# A minibinder against an Mrr N-terminal domain

The target is an Mrr N-terminal domain-containing protein from Bacillales, possibly just one domain of it.

Target sequence: MAVPGYQDFMYPFLKQLENGNEYKLQELYVLLDNHFHLSDKDIVELLPSGKQTLLHNRIGWARTYLSKAGLSKVVSRAVFKITDNGLKVLADTSVTRIDTKFLSKYQSFNDFVKKIQLINL

Starting binder, 63 residues in three helices: QSREEIMQELVEIAREELSPFEFEAFLEFFRKFLRSRGPSSRASILRAFRDAKDLAIMVAEDD

Modelled complex:
Amino acid sequence: MAVPGYQDFMYPFLKQLENGNEYKLQELYVLLDNHFHLSDKDIVELLPSGKQTLLHNRIGWARTYLSKAGLSKVVSRAVFKITDNGLKVLADTSVTRIDTKFLSKYQSFNDFVKKIQLINL
Amino acid sequence: QSREEIMQELVEIAREELSPFEFEAFLEFFRKFLRSRGPSSRASILRAFRDAKDLAIMVAEDD
Repeated sequence: MAVPGYQDFMYPFLKQLENGNEYKLQELYVLLDNHFHLSDKDIVELLPSGKQTLLHNRIGWARTYLSKAGLSKVVSRAVFKITDNGLKVLADTSVTRIDTKFLSKYQSFNDFVKKIQLINL
Repeated sequence: QSREEIMQELVEIAREELSPFEFEAFLEFFRKFLRSRGPSSRASILRAFRDAKDLAIMVAEDD
């Protein structure tokens, strides 16, 4: 199985936080690696820079987008927990996937996306 | 392929290859290089892209 896209990590990442506890990034890496039953080859595949694995980079993007949408928050360096809005998302049984289309309902996410686009070029 | 389509594809490549922190630096450098280099051929856009990506990776390494 290939490494999932960063959007595929959003719902499972938020789900890991649903108990309201604080989680270290390294704990979330381990939990999410196991969630998708990834091969050893996929887990060790590096970005072209060689500085981080593709897998952990995609988890990092999922975390960043969830945080910008206000569904999770940083408690301290590399430590995260769910917000009230994140809990509301998980309580909604009609929500089975989180992607960027889903996140576009949150103004803070839309504001972040505008900042990272090349609008003025 | 339009200039906007080329740039959207390159930005998506950068998002796939860089961390969120590196990506923010990349966008800043890419915008600056495109403005400073004048009218953009495909080759000059690709060169600006590569330079901005390399620089973003370099500066993020020391943080």

The site spans a target helix bearing N57, R58 and W61, a loop containing P48 to K51, and a largely hydrophobic tail from I116 to L121. All structures and effects on binding here are computed, not measured, and reflect a model's assessment of the interface.

Each step mutates the running best, initially the starting binder. Residues belong to the binder unless marked as the target's.

## The surface around target W61

Step 1. What do E16->F in helix 1 and L27->V in helix 2 do?

Prediction: The pair is computed to be strongly unfavorable. Phenylalanine cannot keep the salt bridge from E16 to target R58, and valine has less reach toward target I116 than leucine. Either could matter, and the variant cannot be placed reliably.

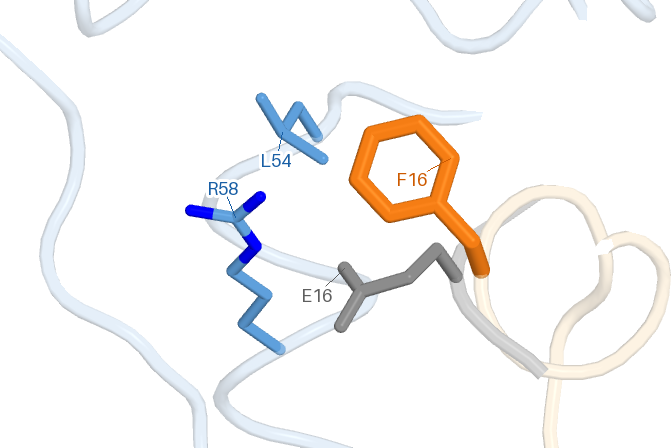
E16->F, with the old side chain in gray, the new one in orange, and target L54 and R58 in blue. The close-ups each come from a single predicted structure, whose polar contacts are dashed; the discussion ignores those that don't recur across predictions.

Step 2. How does helix 1 take E12->D, A14->G and R15->P?

Prediction: Affinity is expected to fall sharply. Of the three, only R15 has steady contacts, lying against target Y6 and W61 with a backbone hydrogen bond to the latter. No clear binding mode emerges, perhaps because glycine and proline both destabilize helices.

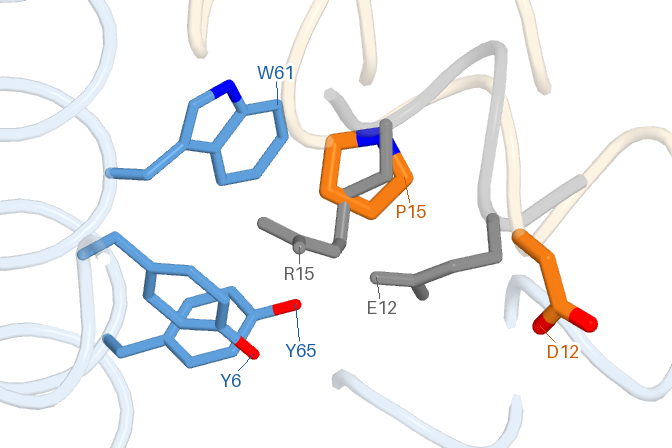
R15->P and E12->D, with target Y6, W61 and Y65.

Step 3. What about L18->H in the first connecting loop and F23->W in helix 2?

Prediction: The variant scores far below the running best. L18 makes backbone hydrogen bonds with target N57 and W61, while F23 rests against target W61 and I116. The new rings may fit poorly, though their placement is uncertain.

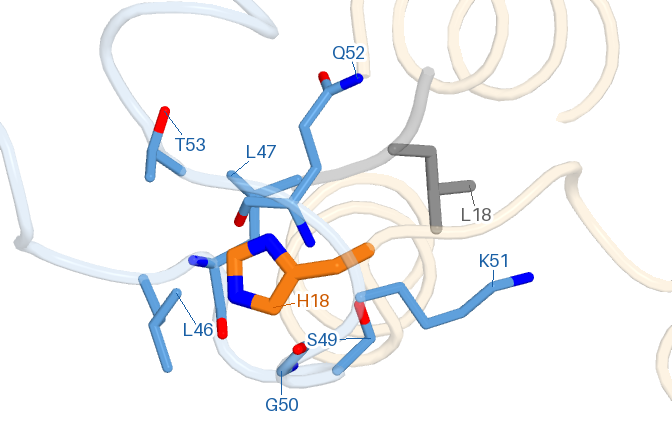
L18->H, laid onto the earlier design's pose, with target L47, S49, K51 and Q52.

Step 4. What follows from R15->E in helix 1 and E24->D in helix 2?

Prediction: The design is predicted to bind more weakly. E24 only grazes target F112, whereas R15 lies against target Y6 and W61. Aromatic faces generally prefer cations to anions, a possible explanation, but the new geometry is unreliable.

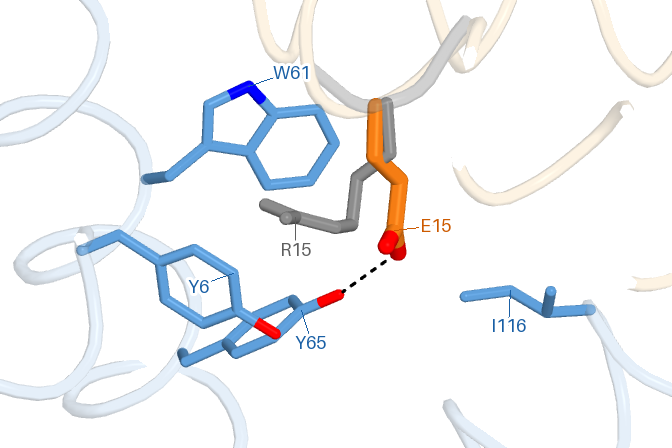
R15->E, with target Y6, W61, Y65 and I116.

## The target's P48 to K51 loop and neighboring helix

Step 5. What happens with F29->Y in helix 2 and I57->L in helix 3?

Prediction: The pair is computed to be favorable, and both mutations enter the running best. Position 29 has no steady target contact before or after. Leucine, like isoleucine, sits against target S49 and makes a backbone hydrogen bond with target K51. The contacts do not explain the gain.

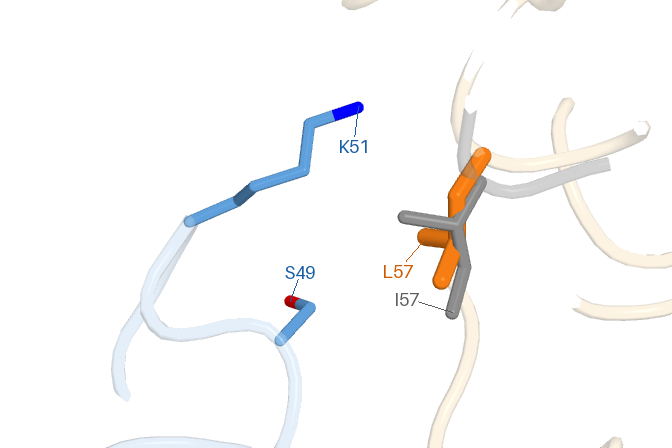
I57->L, with target S49 and K51.

Step 6. How do E22->F and L27->M in helix 2 fare with D62->E near the C-terminus?

Prediction: They bring a large predicted loss. Phenylalanine removes the charge that pairs E22 with target K51, and flexible methionine replaces a leucine touching target I116 and L118. D62 only brushes target R77. The salt bridge is a plausible cause, but the variant has no dependable pose.

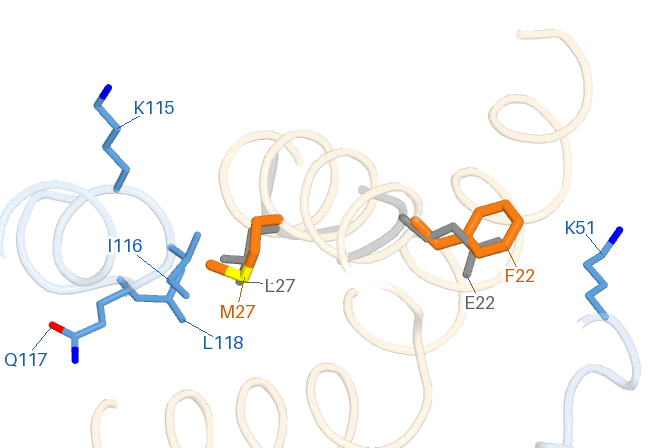
L27->M and E22->F, with target K51, I116 and L118.

Step 7. What comes of R15->K in helix 1 and L57->Y in helix 3?

Prediction: These mutations are expected to reduce affinity. Tyrosine keeps the contacts with target S49 and K51. Lysine retains both the charge and the contacts with target W61 but loses target Y6, which may contribute.

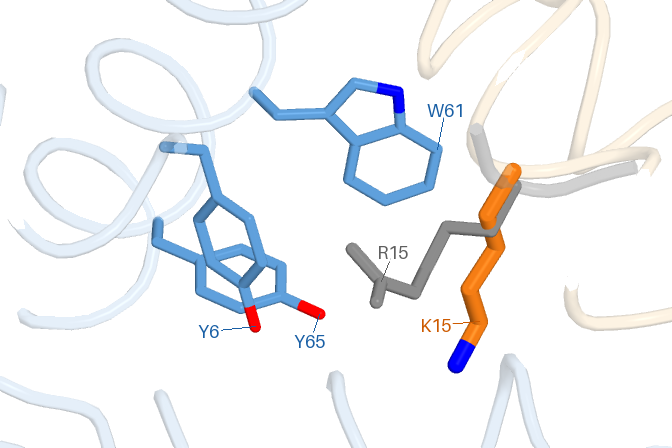
R15->K, with target Y6, W61 and Y65.

Step 8. What if M7->E and R15->Y in helix 1 accompany S19->Y in the loop?

Prediction: Much weaker binding is predicted. A charge replaces the methionine against target L118, and bulky rings replace R15, beside target W61, and S19, which has a backbone hydrogen bond with target N57. Burying charge or crowding could be responsible, though the new contacts remain unresolved.

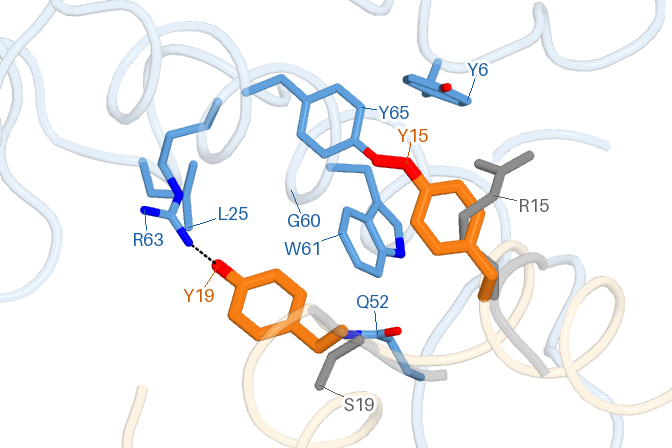
R15->Y and S19->Y, with target Y6, Q52, W61 and Y65.

Step 9. How do E16->R and E17->D in helix 1 combine with L57->A in helix 3?

Prediction: The combination is computed to be highly unfavorable. Arginine puts a like charge where E16 pairs with target R58, and the other mutations shorten side chains touching target P48 and S49. Repulsion and lost packing are plausible, but no trustworthy arrangement emerges.

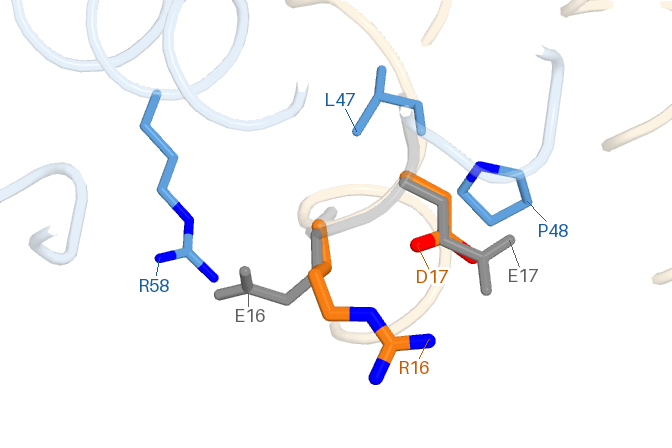
E17->D and E16->R, with target L47, P48 and R58.

## Target W61 and the hydrophobic tail

Step 10. What do F23->Y and L27->F do in helix 2?

Prediction: They are expected to enhance affinity, and both are carried forward. Y23 still lies against target W61 and I116 and adds a hydrogen bond to the latter's backbone. F27 keeps target I116 and L118 and also reaches target L121.

Elsewhere, R3 gains a hydrogen bond to the backbone of target L121, and E4 and M7 meet target I119, while R31 loses its bonds to the backbone of target K115 and Q117. The added hydroxyl and larger nonpolar surface seem to suit the tail, though neither mutation can be credited alone.

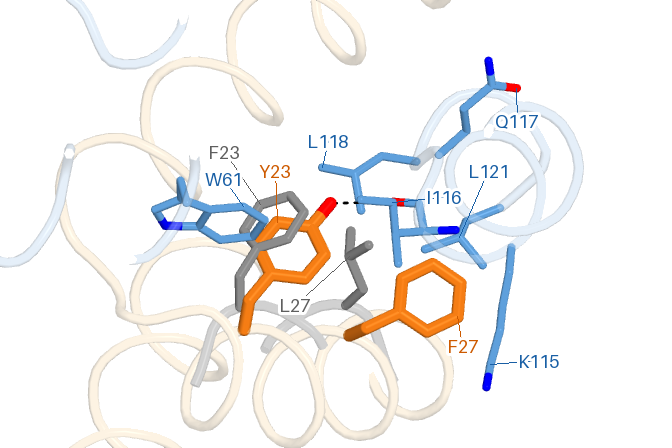
L27->F and F23->Y, with target W61, I116, L118 and L121.

Step 11. What about Q1->M at the N-terminus, with I6->V and R15->L in helix 1?

Prediction: This design scores below the running best. Positions 1 and 6 have no steady target contact in either form. L15 keeps the packing and backbone bond with target W61 but gives up arginine's contact with target Y6 and hydrogen bonds with target N57 and Y65. Its own effect is not isolated.

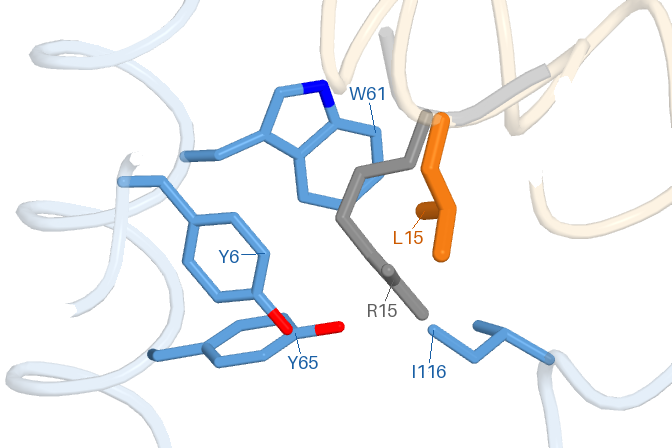
R15->L, with target Y6, W61, Y65 and I116.

Step 12. How does helix 2 respond to Y23->K and L34->F?

Prediction: The predicted loss is large. Lysine removes the ring resting on target W61 and I116, and phenylalanine adds bulk where L34 meets target L121. A charge probably suits this nonpolar patch poorly, although the binder's position is now uncertain.

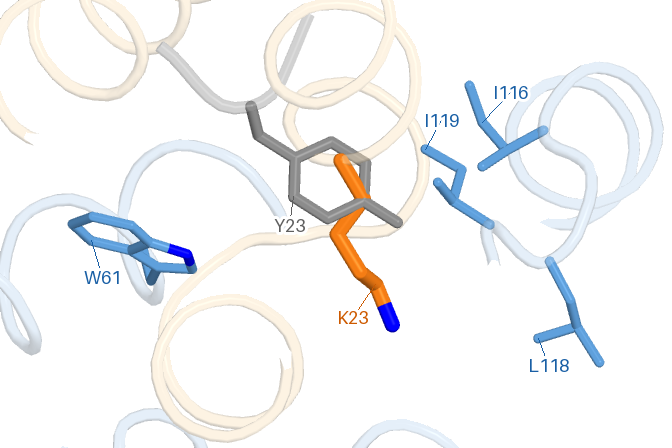
Y23->K, with target W61, I116, L118 and I119.

Step 13. What happens when R15->L in helix 1 comes with F21->S in helix 2 and D62->P near the C-terminus?

Prediction: The design is predicted to bind more tightly and becomes the running best. L15 again keeps only target W61, position 21 still has no steady contact, and P62 just grazes target R77. Since R15->L also appears in step 11, the accompanying mutations must separate the outcomes, but the contacts do not show how.

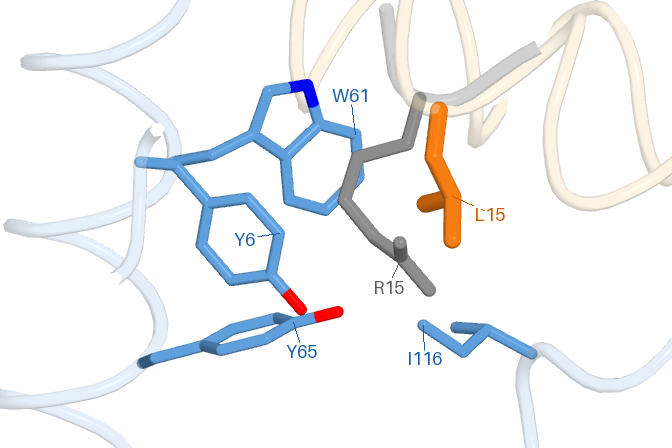
R15->L, with target Y6, W61, Y65 and I116.

Step 14. What results from V11->A and E17->G in helix 1, plus F27->L in helix 2?

Prediction: The set is computed to be unfavorable. A11 still touches target L118, but G17 loses target P48 and only skims target L47. L27 keeps target I116 while losing target L118 and L121. The smaller side chains probably cover too little surface.

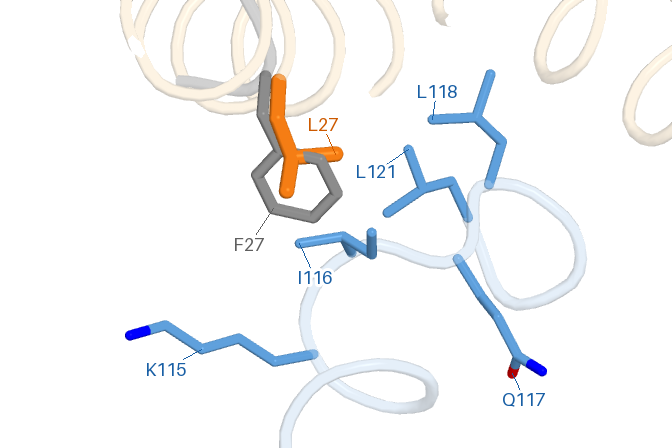
F27->L, with target I116, L118 and L121.

## The charged contacts at target K51 and R58

Step 15. How do L10->A in helix 1 and E22->D in helix 2 fare?

Prediction: They are expected to reduce affinity greatly. D22 keeps the salt bridge with target K51, and A10 loses only a marginal contact with target L118. However, M7 and V11 also leave target L118 and E4 leaves target I119, while R3 and M7 settle against target L121 and F27 against target I119. This shift suggests that L10 may support helix 1, though the shorter acid could also matter.

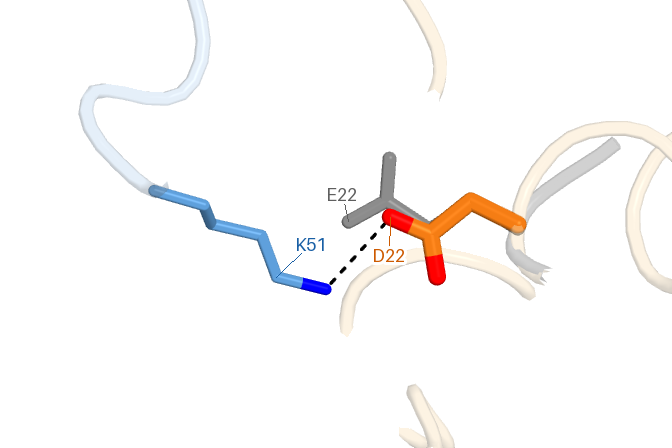
E22->D, with target K51.

Step 16. What about L15->I, E22->P and L57->F, one in each helix?

Prediction: The variant scores far below the running best. Proline cannot form the salt bridge with target K51 and may distort helix 2. The other mutations reshape side chains against target W61 and S49. Without a reliable pose, the cause stays open.

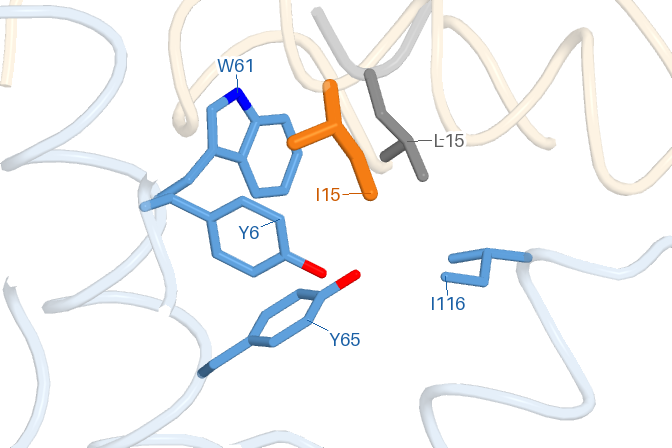
L15->I, with target Y6, W61, Y65 and I116.

Step 17. What do R3->L and E16->R do in helix 1?

Prediction: Weaker binding is predicted. L3 loses the hydrogen bond to the backbone of target L121. R16 loses the salt bridge with target R58 and the backbone bond with target N57, plausibly through charge repulsion, and only brushes target L47 and N57. Along the tail, E4, M7 and V11 lose contacts while F27 and R35 gain some.

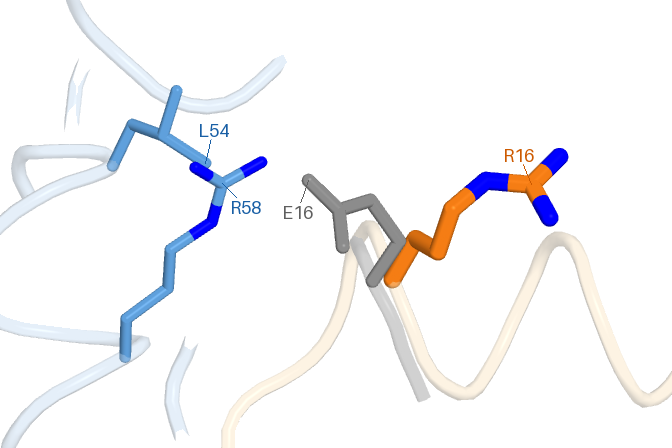
E16->R, with target L54 and R58.

Step 18. What follows from E16->W and E17->M in helix 1, with R31->F in helix 2?

Prediction: The trio is computed to be strongly unfavorable. Hydrophobic residues replace charged ones that contact target R58, P48 and L121, respectively, and no convincing pose results. Losing the E16 salt bridge would fit steps 1, 9 and 17 as well.

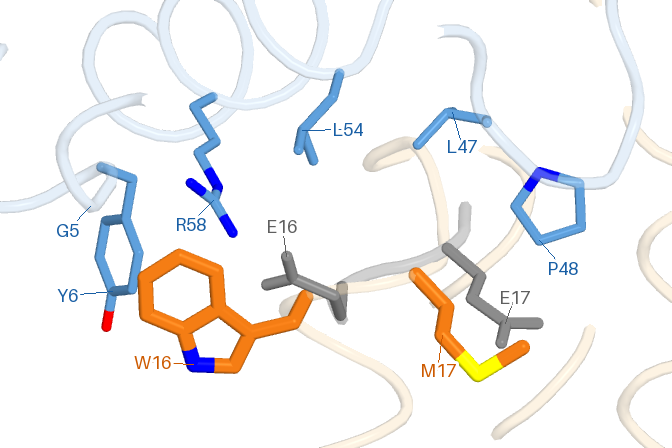
E16->W and E17->M, with target L47, P48, L54 and R58.

## The whole interface

The overall best design comes from step 13 and scores far above the start. It carries R15->L, F21->S, F23->Y, L27->F, F29->Y, I57->L and D62->P.

Final sequence: QSREEIMQELVEIALEELSPSEYEAFFEYFRKFLRSRGPSSRASILRAFRDAKDLALMVAEPD

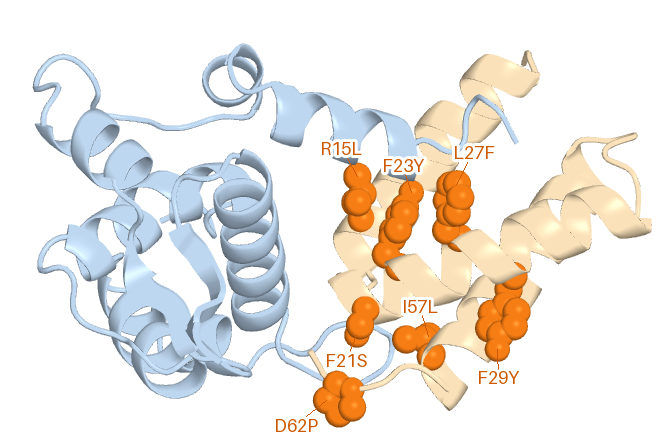
The final complex, with the target in pale blue, the binder in pale orange, and side chains that differ from the start as orange spheres.

The predictions favor a nonpolar face against target W61 and the tail. Tyrosine at 23 supplies a ring and a hydrogen bond, and phenylalanine at 27 spans target I116, L118 and L121, supported by M7, V11, F26, F30 and L34. Position 15 accommodates leucine or arginine against target W61, with P20 alongside, while positions 15, 16, 18 and 19 make backbone hydrogen bonds with target N57 or W61. Around this face, the predictions favor glutamates at 16 and 22, opposite target R58 and K51, and leucine at 57 beside target S49.

Because mutations always come in groups, each single-position preference is an inference. The predictions argue against removing either acid, placing charge at 7 or 23, shrinking 10, 17 or 27, putting rings at 18 or 19, and introducing proline at 15 or 22.